# Mutating a helical minibinder against a Mesorhizobium regulator

The target is a helix-turn-helix transcriptional regulator from Mesorhizobium, and the sequence used here may be one domain of it. The binding site spans several helices and adjoining loops, where nonpolar and aromatic side chains lie among basic ones.

Target sequence: MRARFDQSRIVFQGNGEGGLGLKFIWEISGGRKMPGDDGPPGAVSGTNPARQPLLDVKGGLSVRSARKVQEFLNENFSRKLALAEMAAVCGFSSYHFVRAFSKTFGMPPHQYVLDLRLDFAERLLADSRMTIADIAHLSGFSSQSHFTTMMKKYRQVTPMQARLTKFNAKIR

The binder is a 68-residue minibinder that meets this site with two helices.

Starting sequence: SKLKELIRRLNRLNEEFMMKMDSVVEAEQKGKITEEEAEEIANIYLKEYEKRQRRIIREFIEELKEEQ

Predicted structure:
Amino acid sequence: MRARFDQSRIVFQGNGEGGLGLKFIWEISGGRKMPGDDGPPGAVSGTNPARQPLLDVKGGLSVRSARKVQEFLNENFSRKLALAEMAAVCGFSSYHFVRAFSKTFGMPPHQYVLDLRLDFAERLLADSRMTIADIAHLSGFSSQSHFTTMMKKYRQVTPMQARLTKFNAKIR
Amino acid sequence: SKLKELIRRLNRLNEEFMMKMDSVVEAEQKGKITEEEAEEIANIYLKEYEKRQRRIIREFIEELKEEQ
């Protein structure tokens, strides 16, 4: 069972630290976030039990920070994300962010992002005729091979199997 | 193209860095290393990430100059 995704928003963003090199990556990636391009409704967050925060946990994120980073990830999971930009949402260094995030969400940030991406990809597999390679790209995976590996690991099916399961269900 | 290859290399590096950071924190939380050791290892990974990122970009820029 997977939650709905915001399928209308694809943002390509290069972020990080160190000045010119990171700005260069941003520019050649063609990514930026437009004001007013946010807010796709029906985000997959909030109602998925596997991704619900444990609030007021010692060493975890504050309620405000947990809400902010969860909203940020729901809006940005399908583009390339630097760890530093996620941490900056909460005002933490990268290490302290990963530690506090893990305590709050029960999984580390990269795993959380992968879970969002897989939910989004499953929706595209079910509702579109896009190639598996294009779905991997739009979901933020580095390659179709990586997408397939992660889907097998975390969903126990290949992308093609997931597509065929939905097709067979529609025929019935 | 050289641009597609640059993007591919940078994305792979970023994914590897994030996986390493996840692993360091997981090891600390399982008690395999101390919080101080985890932070030290994390700083080493960050510096290595930044060094490799700069090298990848430099190589791409040099390849562009050679085409002129």

All structures and binding effects here are computed rather than measured, so they may be mistaken. Each mutant is made from and compared with the parent, meaning the best design so far. Residues belong to the binder unless marked as the target's.

## 1. Glu15→Lys

What happens when Glu15→Lys reverses a charge on helix 1?

Result: Predicted affinity decreases sharply. Glu15 forms a hydrogen bond with target His110 in the parent, whereas the mutant cannot be placed reliably on the target. Lysine cannot accept a hydrogen bond, and its positive charge may be unwelcome near target Arg117. The starting design remains the parent.

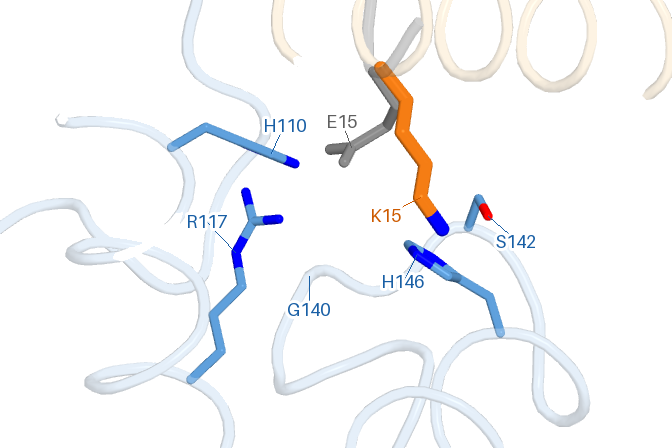
Glu15→Lys near target His110 and Arg117, with the old side chain in gray, the new one in orange and target residues in blue. Each close-up shows one of several predicted models, with close polar atoms joined by dashes; the description keeps to bonds found in a majority of the models.

## 2. Asn11→Thr + Ala42→Val

How does the binder respond to Asn11→Thr + Ala42→Val, which puts a β-branched residue in each helix?

Result: The pair is strongly disfavored by the calculation. In the parent, Asn11 rests against target Lys80 and Ala42 against target Tyr95, but no dependable complex emerges for the mutant. Branching next to the backbone tends to destabilize helices, so either mutation could contribute. Neither is kept.

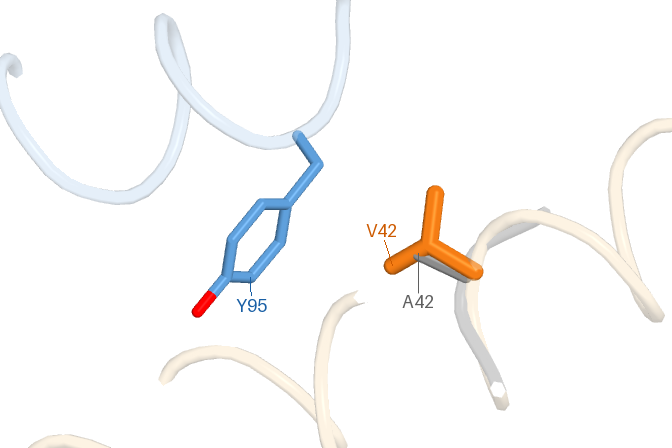
Ala42→Val beside target Tyr95.

## 3. Leu3→Ile + Glu28→Leu

What is the effect of Leu3→Ile + Glu28→Leu, at opposite ends of helix 1?

Result: The mutant underperforms by a wide margin in silico and is dropped. In the parent, Leu3 touches target Ile28, and the binder's Glu28 forms a salt bridge with target Arg99. The mutant's placement is uncertain. Leucine cannot make that salt bridge, which is a plausible cause, although the two mutations are not separated.

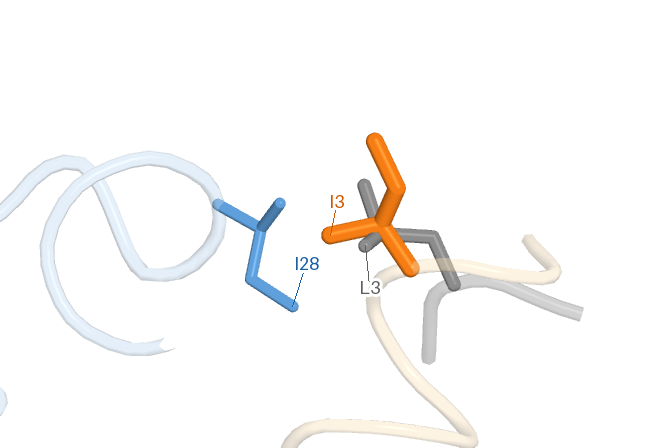
Leu3→Ile beside target Ile28.

## 4. Ile7→Val

Does removing one carbon from helix 1 with Ile7→Val matter?

Result: Predicted binding is essentially unchanged. Ile7 only grazes target Ile28, and valine settles against it. This contact lies outside the main site and seems to count for little. The parent keeps isoleucine.

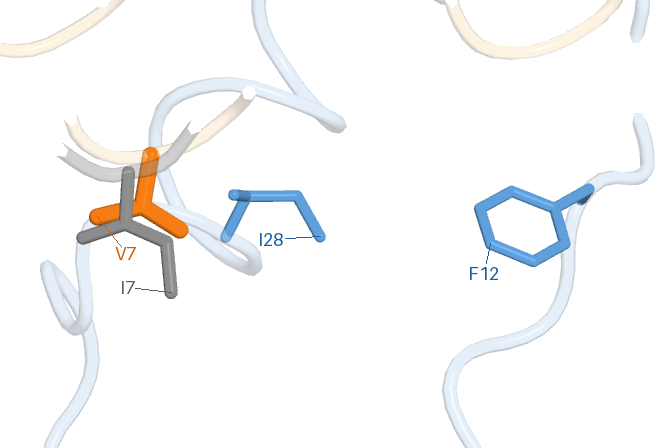
Ile7→Val with target Phe12 and Ile28.

## 5. Gln29→Phe

What follows when Gln29→Phe replaces an amide on helix 1 with an aromatic ring?

Result: Predicted affinity increases. Glutamine makes only glancing contact with target Arg99, Ser102 and Lys103, while phenylalanine lies against all three. Glu28 also gains a hydrogen bond to target Tyr95. Arginine and lysine carry their charges on long hydrocarbon stems, which probably offer the ring a surface to cover. This mutant becomes the parent.

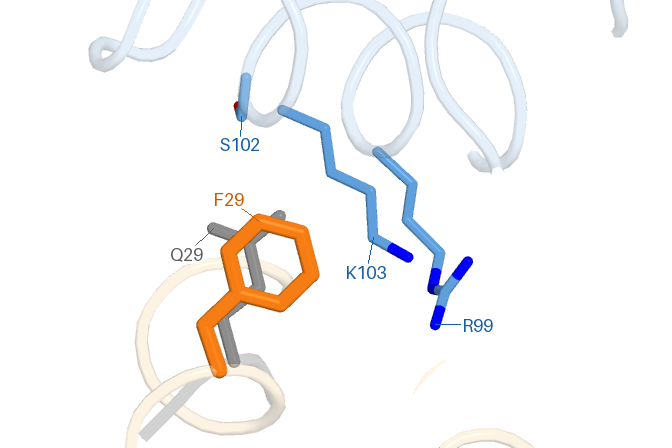
Gln29→Phe with target Arg99, Ser102 and Lys103.

## 6. Glu28→Asp

Glu28→Asp keeps a negative charge on helix 1 but shortens its side chain. How does it fare?

Result: Predicted binding is reduced. Aspartate retains the hydrogen bond to target Tyr95 and the salt bridge with target Arg99, but loses the packing against that arginine. The binder shifts, breaking the hydrogen bonds from Glu15 and Asp22 to target His110 and separating Met21 from target Ser94. The shorter acid may reach its partners only by displacing the helix. Glu28 stays.

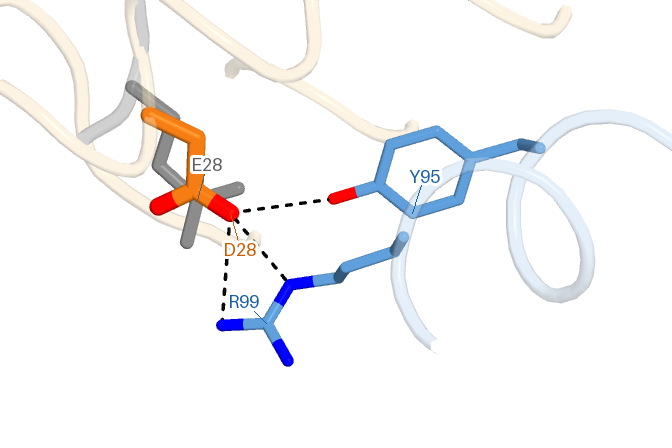
Glu28→Asp with target Tyr95 and Arg99.

## 7. Met21→Ile + Gln53→Met

What comes of Met21→Ile + Gln53→Met, on helices 1 and 2 respectively?

Result: The mutant outperforms the parent in silico. Met21 touches target Leu83, Ser94 and Tyr95, whereas isoleucine contacts target Leu83 and Val98, a wholly nonpolar pair that may suit it. Met53 reaches target Gly18, where Gln53 has no consistent partner.

The binder also moves. Asp22 gains a hydrogen bond to target His110 but leaves target Pro108, while Asn14 and Glu15 lose their hydrogen bonds to the target's Leu81 backbone and His110, respectively. Neither mutation can be credited alone, and both are carried forward.

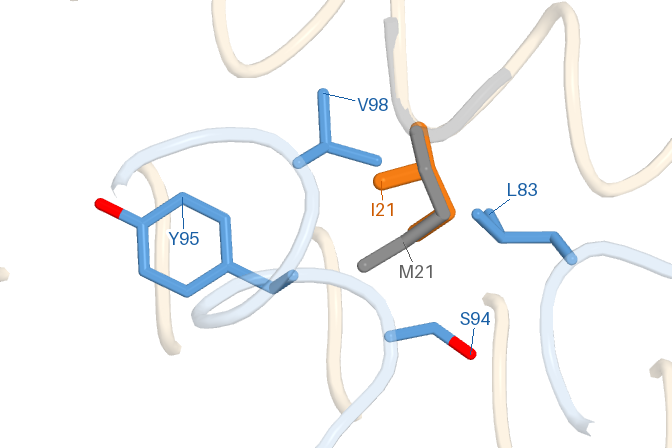
Met21→Ile with target Leu83, Ser94, Tyr95 and Val98.

## 8. Asp22→Glu

Asp22→Glu lengthens an acid on helix 1 by one methylene group. How does it fare?

Result: Predicted binding is greatly improved. Aspartate contacts only target His110. Glutamate keeps that packing and hydrogen bond, adds a hydrogen bond to the same residue's backbone, and fits against target Val98, Pro108 and Pro109. Nearby, Met18 picks up target Met86, and Met19 picks up target His110. The extra reach apparently lets the carboxylate meet the backbone while the helix sits snugly. Glu22 joins the parent.

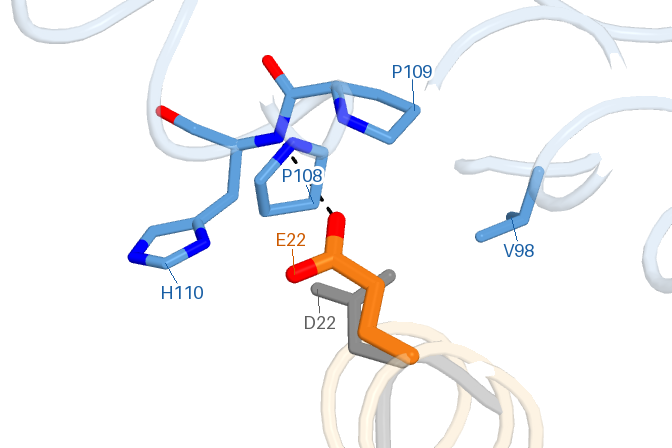
Asp22→Glu with target Val98, Pro108, Pro109 and His110.

## 9. Asn14→Lys + Phe17→Tyr

What does adding a charge and a hydroxyl to helix 1 through Asn14→Lys + Phe17→Tyr do?

Result: The calculation disfavors the pair, so the parent stands. Although the binder shifts, position 14 still touches target Ala82, and position 17 still touches target Leu83 and Ser94. The contacts do not explain the loss.

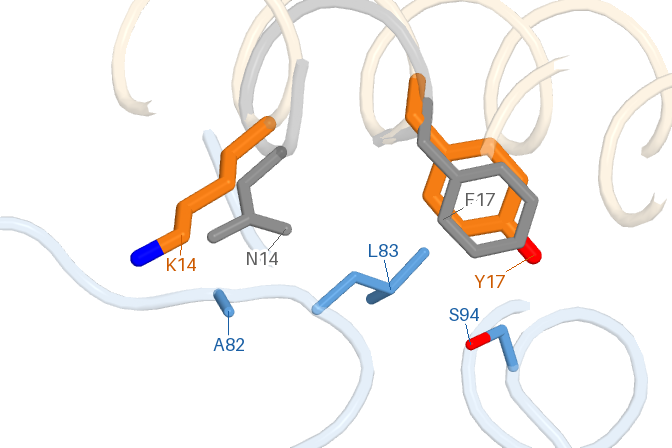
Asn14→Lys + Phe17→Tyr with target Ala82, Leu83 and Ser94.

## 10. Asn14→Tyr + Glu28→Arg

How does Asn14→Tyr + Glu28→Arg, a new ring and a charge reversal on helix 1, compare with the parent?

Result: Predicted affinity decreases steeply. The parent has Asn14 against target Ala82 and Glu28 engaging target Tyr95 and Arg99, but the mutant has no well-defined bound position. Arg28 would be expected to repel target Arg99, and tyrosine may crowd the loop around target Ala82. Both mutations are discarded.

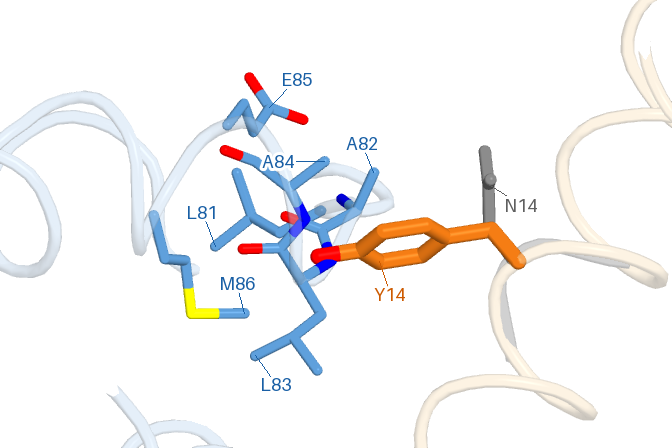
Asn14→Tyr beside the target stretch from Leu81 to Met86.

## 11. Asn14→Tyr + Glu35→Asp

What if the same tyrosine comes with a shorter acid on helix 2, as Asn14→Tyr + Glu35→Asp?

Result: This mutant also underperforms heavily in silico. Glu35 lies against target Arg99 and forms a salt bridge with it in the parent, while the mutant's contacts cannot be assigned with confidence. Tyr14 is suspect because it appears in two large losses, but it is never tested alone, and aspartate may fall short of the arginine. The parent is retained.

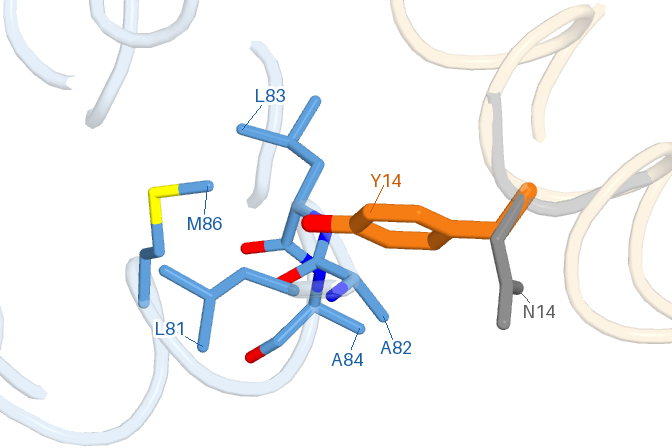
Asn14→Tyr with target Leu81, Ala82, Leu83, Ala84 and Met86.

## 12. Val25→Pro

What is the consequence of Val25→Pro within helix 1?

Result: Predicted binding is reduced. Proline touches target Tyr95, Val98 and Arg99, just as valine does, and Val24 gains contact with target Tyr95. However, Glu28 and Glu35 lose their packing against target Arg99, and Ala38 parts from target Tyr95. Proline lacks the backbone NH that a helix uses for hydrogen bonding, so a local distortion may be responsible. Val25 stays.

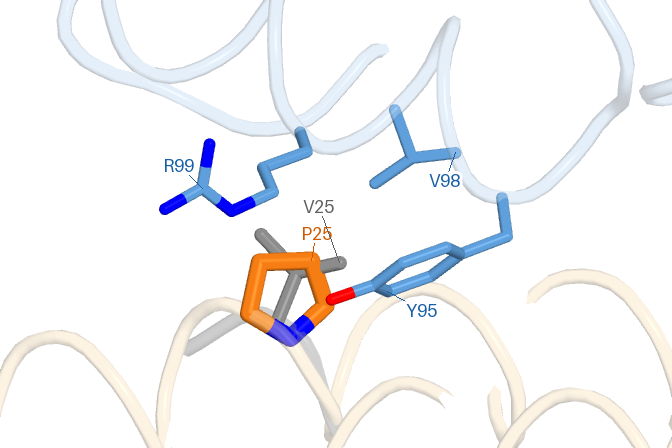
Val25→Pro with target Tyr95, Val98 and Arg99.

## 13. Val25→Met

How does a longer, flexible side chain, Val25→Met, behave at the same position?

Result: It is strongly disfavored by the calculation and is not kept. Valine nestles among target Tyr95, Val98 and Arg99, whereas methionine yields no trustworthy arrangement of the complex. Since compact proline costs less than methionine despite suiting helices poorly, space here is probably tight.

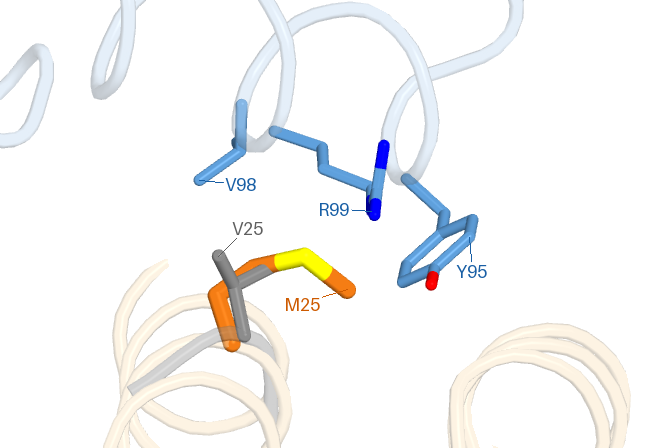
Val25→Met with target Tyr95, Val98 and Arg99.

## 14. Met18→Asp + Phe29→Gln

What happens when Met18→Asp + Phe29→Gln makes two positions on helix 1 polar?

Result: Predicted affinity decreases. Met18 contacts target Leu83, Met86 and His110. Aspartate trades target Met86 for target Ala82 and forms hydrogen bonds to the target's Leu83 backbone and His110. Gln29 merely brushes the three target residues that phenylalanine covers. As the binder shifts, Phe17 loses target Leu83 and Ser94, and Met19 loses target His110.

The new hydrogen bonds seem not to repay the lost packing. Mutant 5 suggests that removing Phe29 contributes, but the share due to Asp18 is unknown. The parent stands.

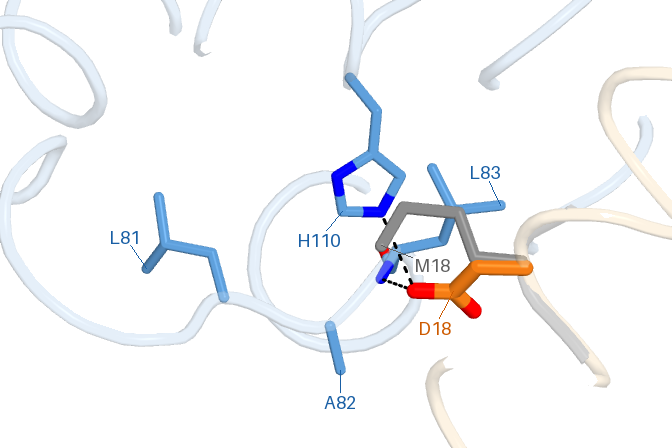
Met18→Asp with target Leu81, Ala82, Leu83 and His110.

## 15. Ala42→Ser

Does adding a hydroxyl to helix 2 with Ala42→Ser make a difference?

Result: The mutant performs about as well as the parent in silico. Serine rests against target Tyr95 as alanine does, suggesting that either small side chain fits beside the ring. Alanine is retained.

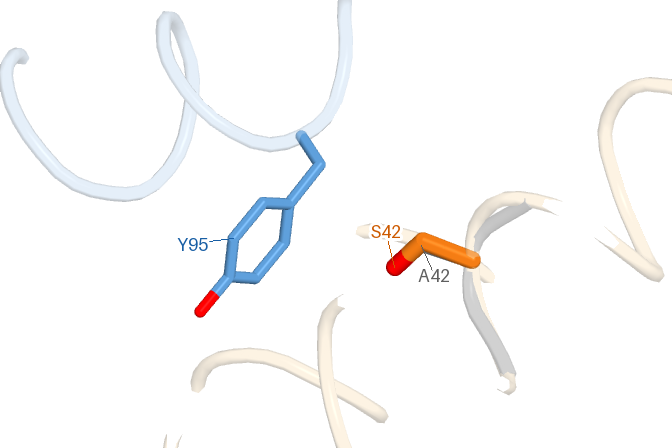
Ala42→Ser beside target Tyr95.

## 16. Glu35→Phe

What follows when Glu35→Phe replaces an acid on helix 2 with an aromatic ring?

Result: Predicted binding is greatly reduced. Phenylalanine still touches target Arg99 and adds target Tyr95 and His96, but glutamate's salt bridge with the arginine is gone. The charge pair appears to be worth more than the added surface. By contrast, the ring at position 29 displaced no salt bridge. Glu35 stays.

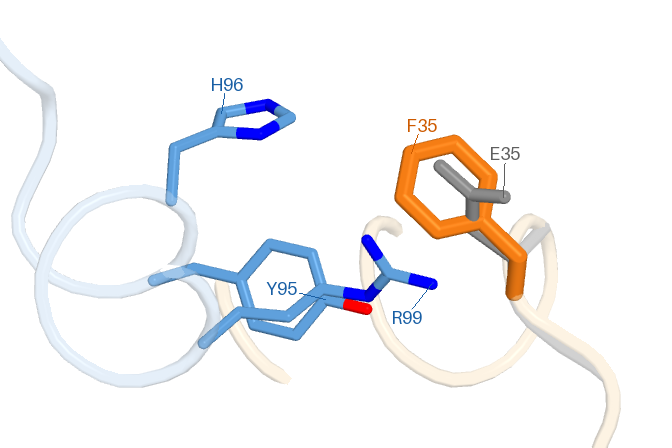
Glu35→Phe with target Tyr95, His96 and Arg99.

## 17. Met19→Leu

What is the effect of Met19→Leu, an exchange of nonpolar residues on helix 1?

Result: Predicted affinity is about the same. The binder shifts, yet leucine preserves methionine's contact with target His110, which seems not to depend on exact shape. The parent keeps methionine.

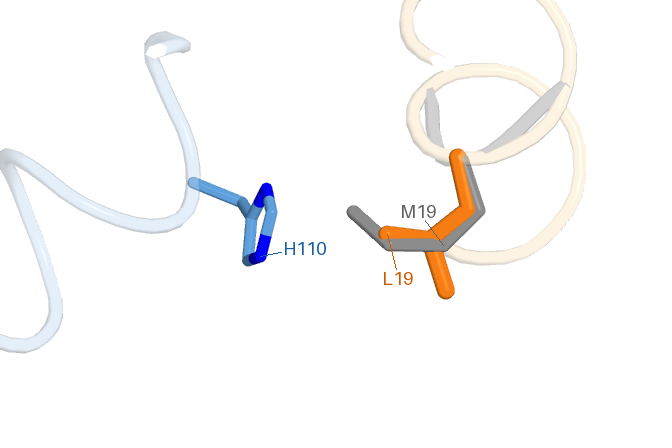
Met19→Leu beside target His110.

## 18. Glu22→Gln + Glu35→Leu

How does the binder respond when Glu22→Gln + Glu35→Leu removes a negative charge from each helix?

Result: The mutant underperforms severely in silico and is dropped. In the parent, Glu22 forms hydrogen bonds with target His110 and Glu35 pairs with target Arg99, but no reliable binding mode is found for the mutant. Glutamine is a weaker acceptor than a carboxylate, and leucine cannot form a salt bridge. Mutant 16 suggests that losing Glu35 could suffice, so the cost of Gln22 remains open.

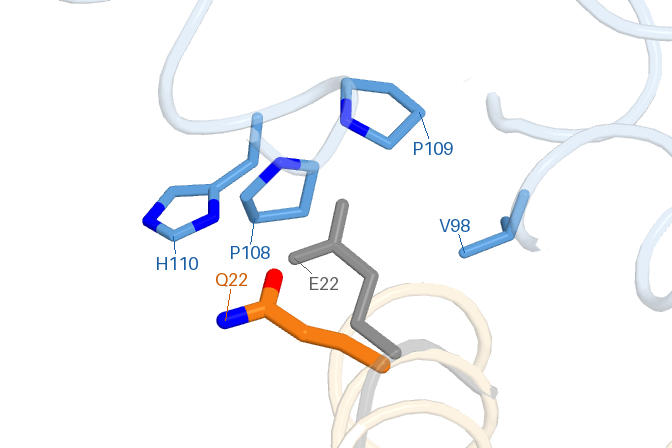
Glu22→Gln with target Val98, Pro108, Pro109 and His110.

## The resulting design

The best design is mutant 8, which carries Met21→Ile + Asp22→Glu + Gln29→Phe + Gln53→Met. Its predicted binding is greatly improved over the start, and its interface is modelled with confidence.

Final sequence: SKLKELIRRLNRLNEEFMMKIESVVEAEFKGKITEEEAEEIANIYLKEYEKRMRRIIREFIEELKEEQ

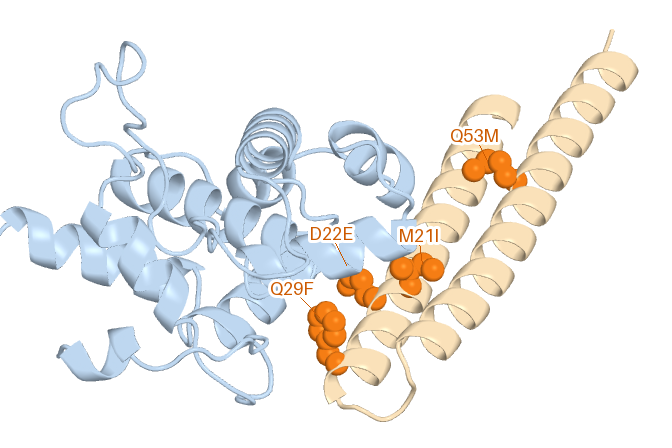
The whole final complex, with the target in pale blue, the binder in pale orange and side chains that differ from the start as orange spheres.

## What this target wants from a binder

The predictions favor glutamates at three binder positions. Glu22 reaches target His110 and its backbone, while Glu28 and Glu35 both form salt bridges with target Arg99. Length matters, since glutamate is favored over aspartate at both 22 and 28.

Around these acids, the favored design relies on nonpolar packing. Phe17, Met18 and Ile21 gather around target Leu83, compact Val25 fits among target Tyr95, Val98 and Arg99, and aromatic Phe29 covers target Arg99, Ser102 and Lys103. On helix 2, Ala38, Glu39 and Ala42 border target Tyr95, and Glu39 forms a hydrogen bond with target His96. Met53 has no steady contact in the final interface, and valine at 7, leucine at 19 and serine at 42 are each tolerated.

The predictions argue against lysine at 15, proline or a long side chain at 25, and trading the salt bridge at 35 for bulk. Larger residues at 14 and loss of the acid at 28 also look unfavorable, although that evidence comes only from double mutants.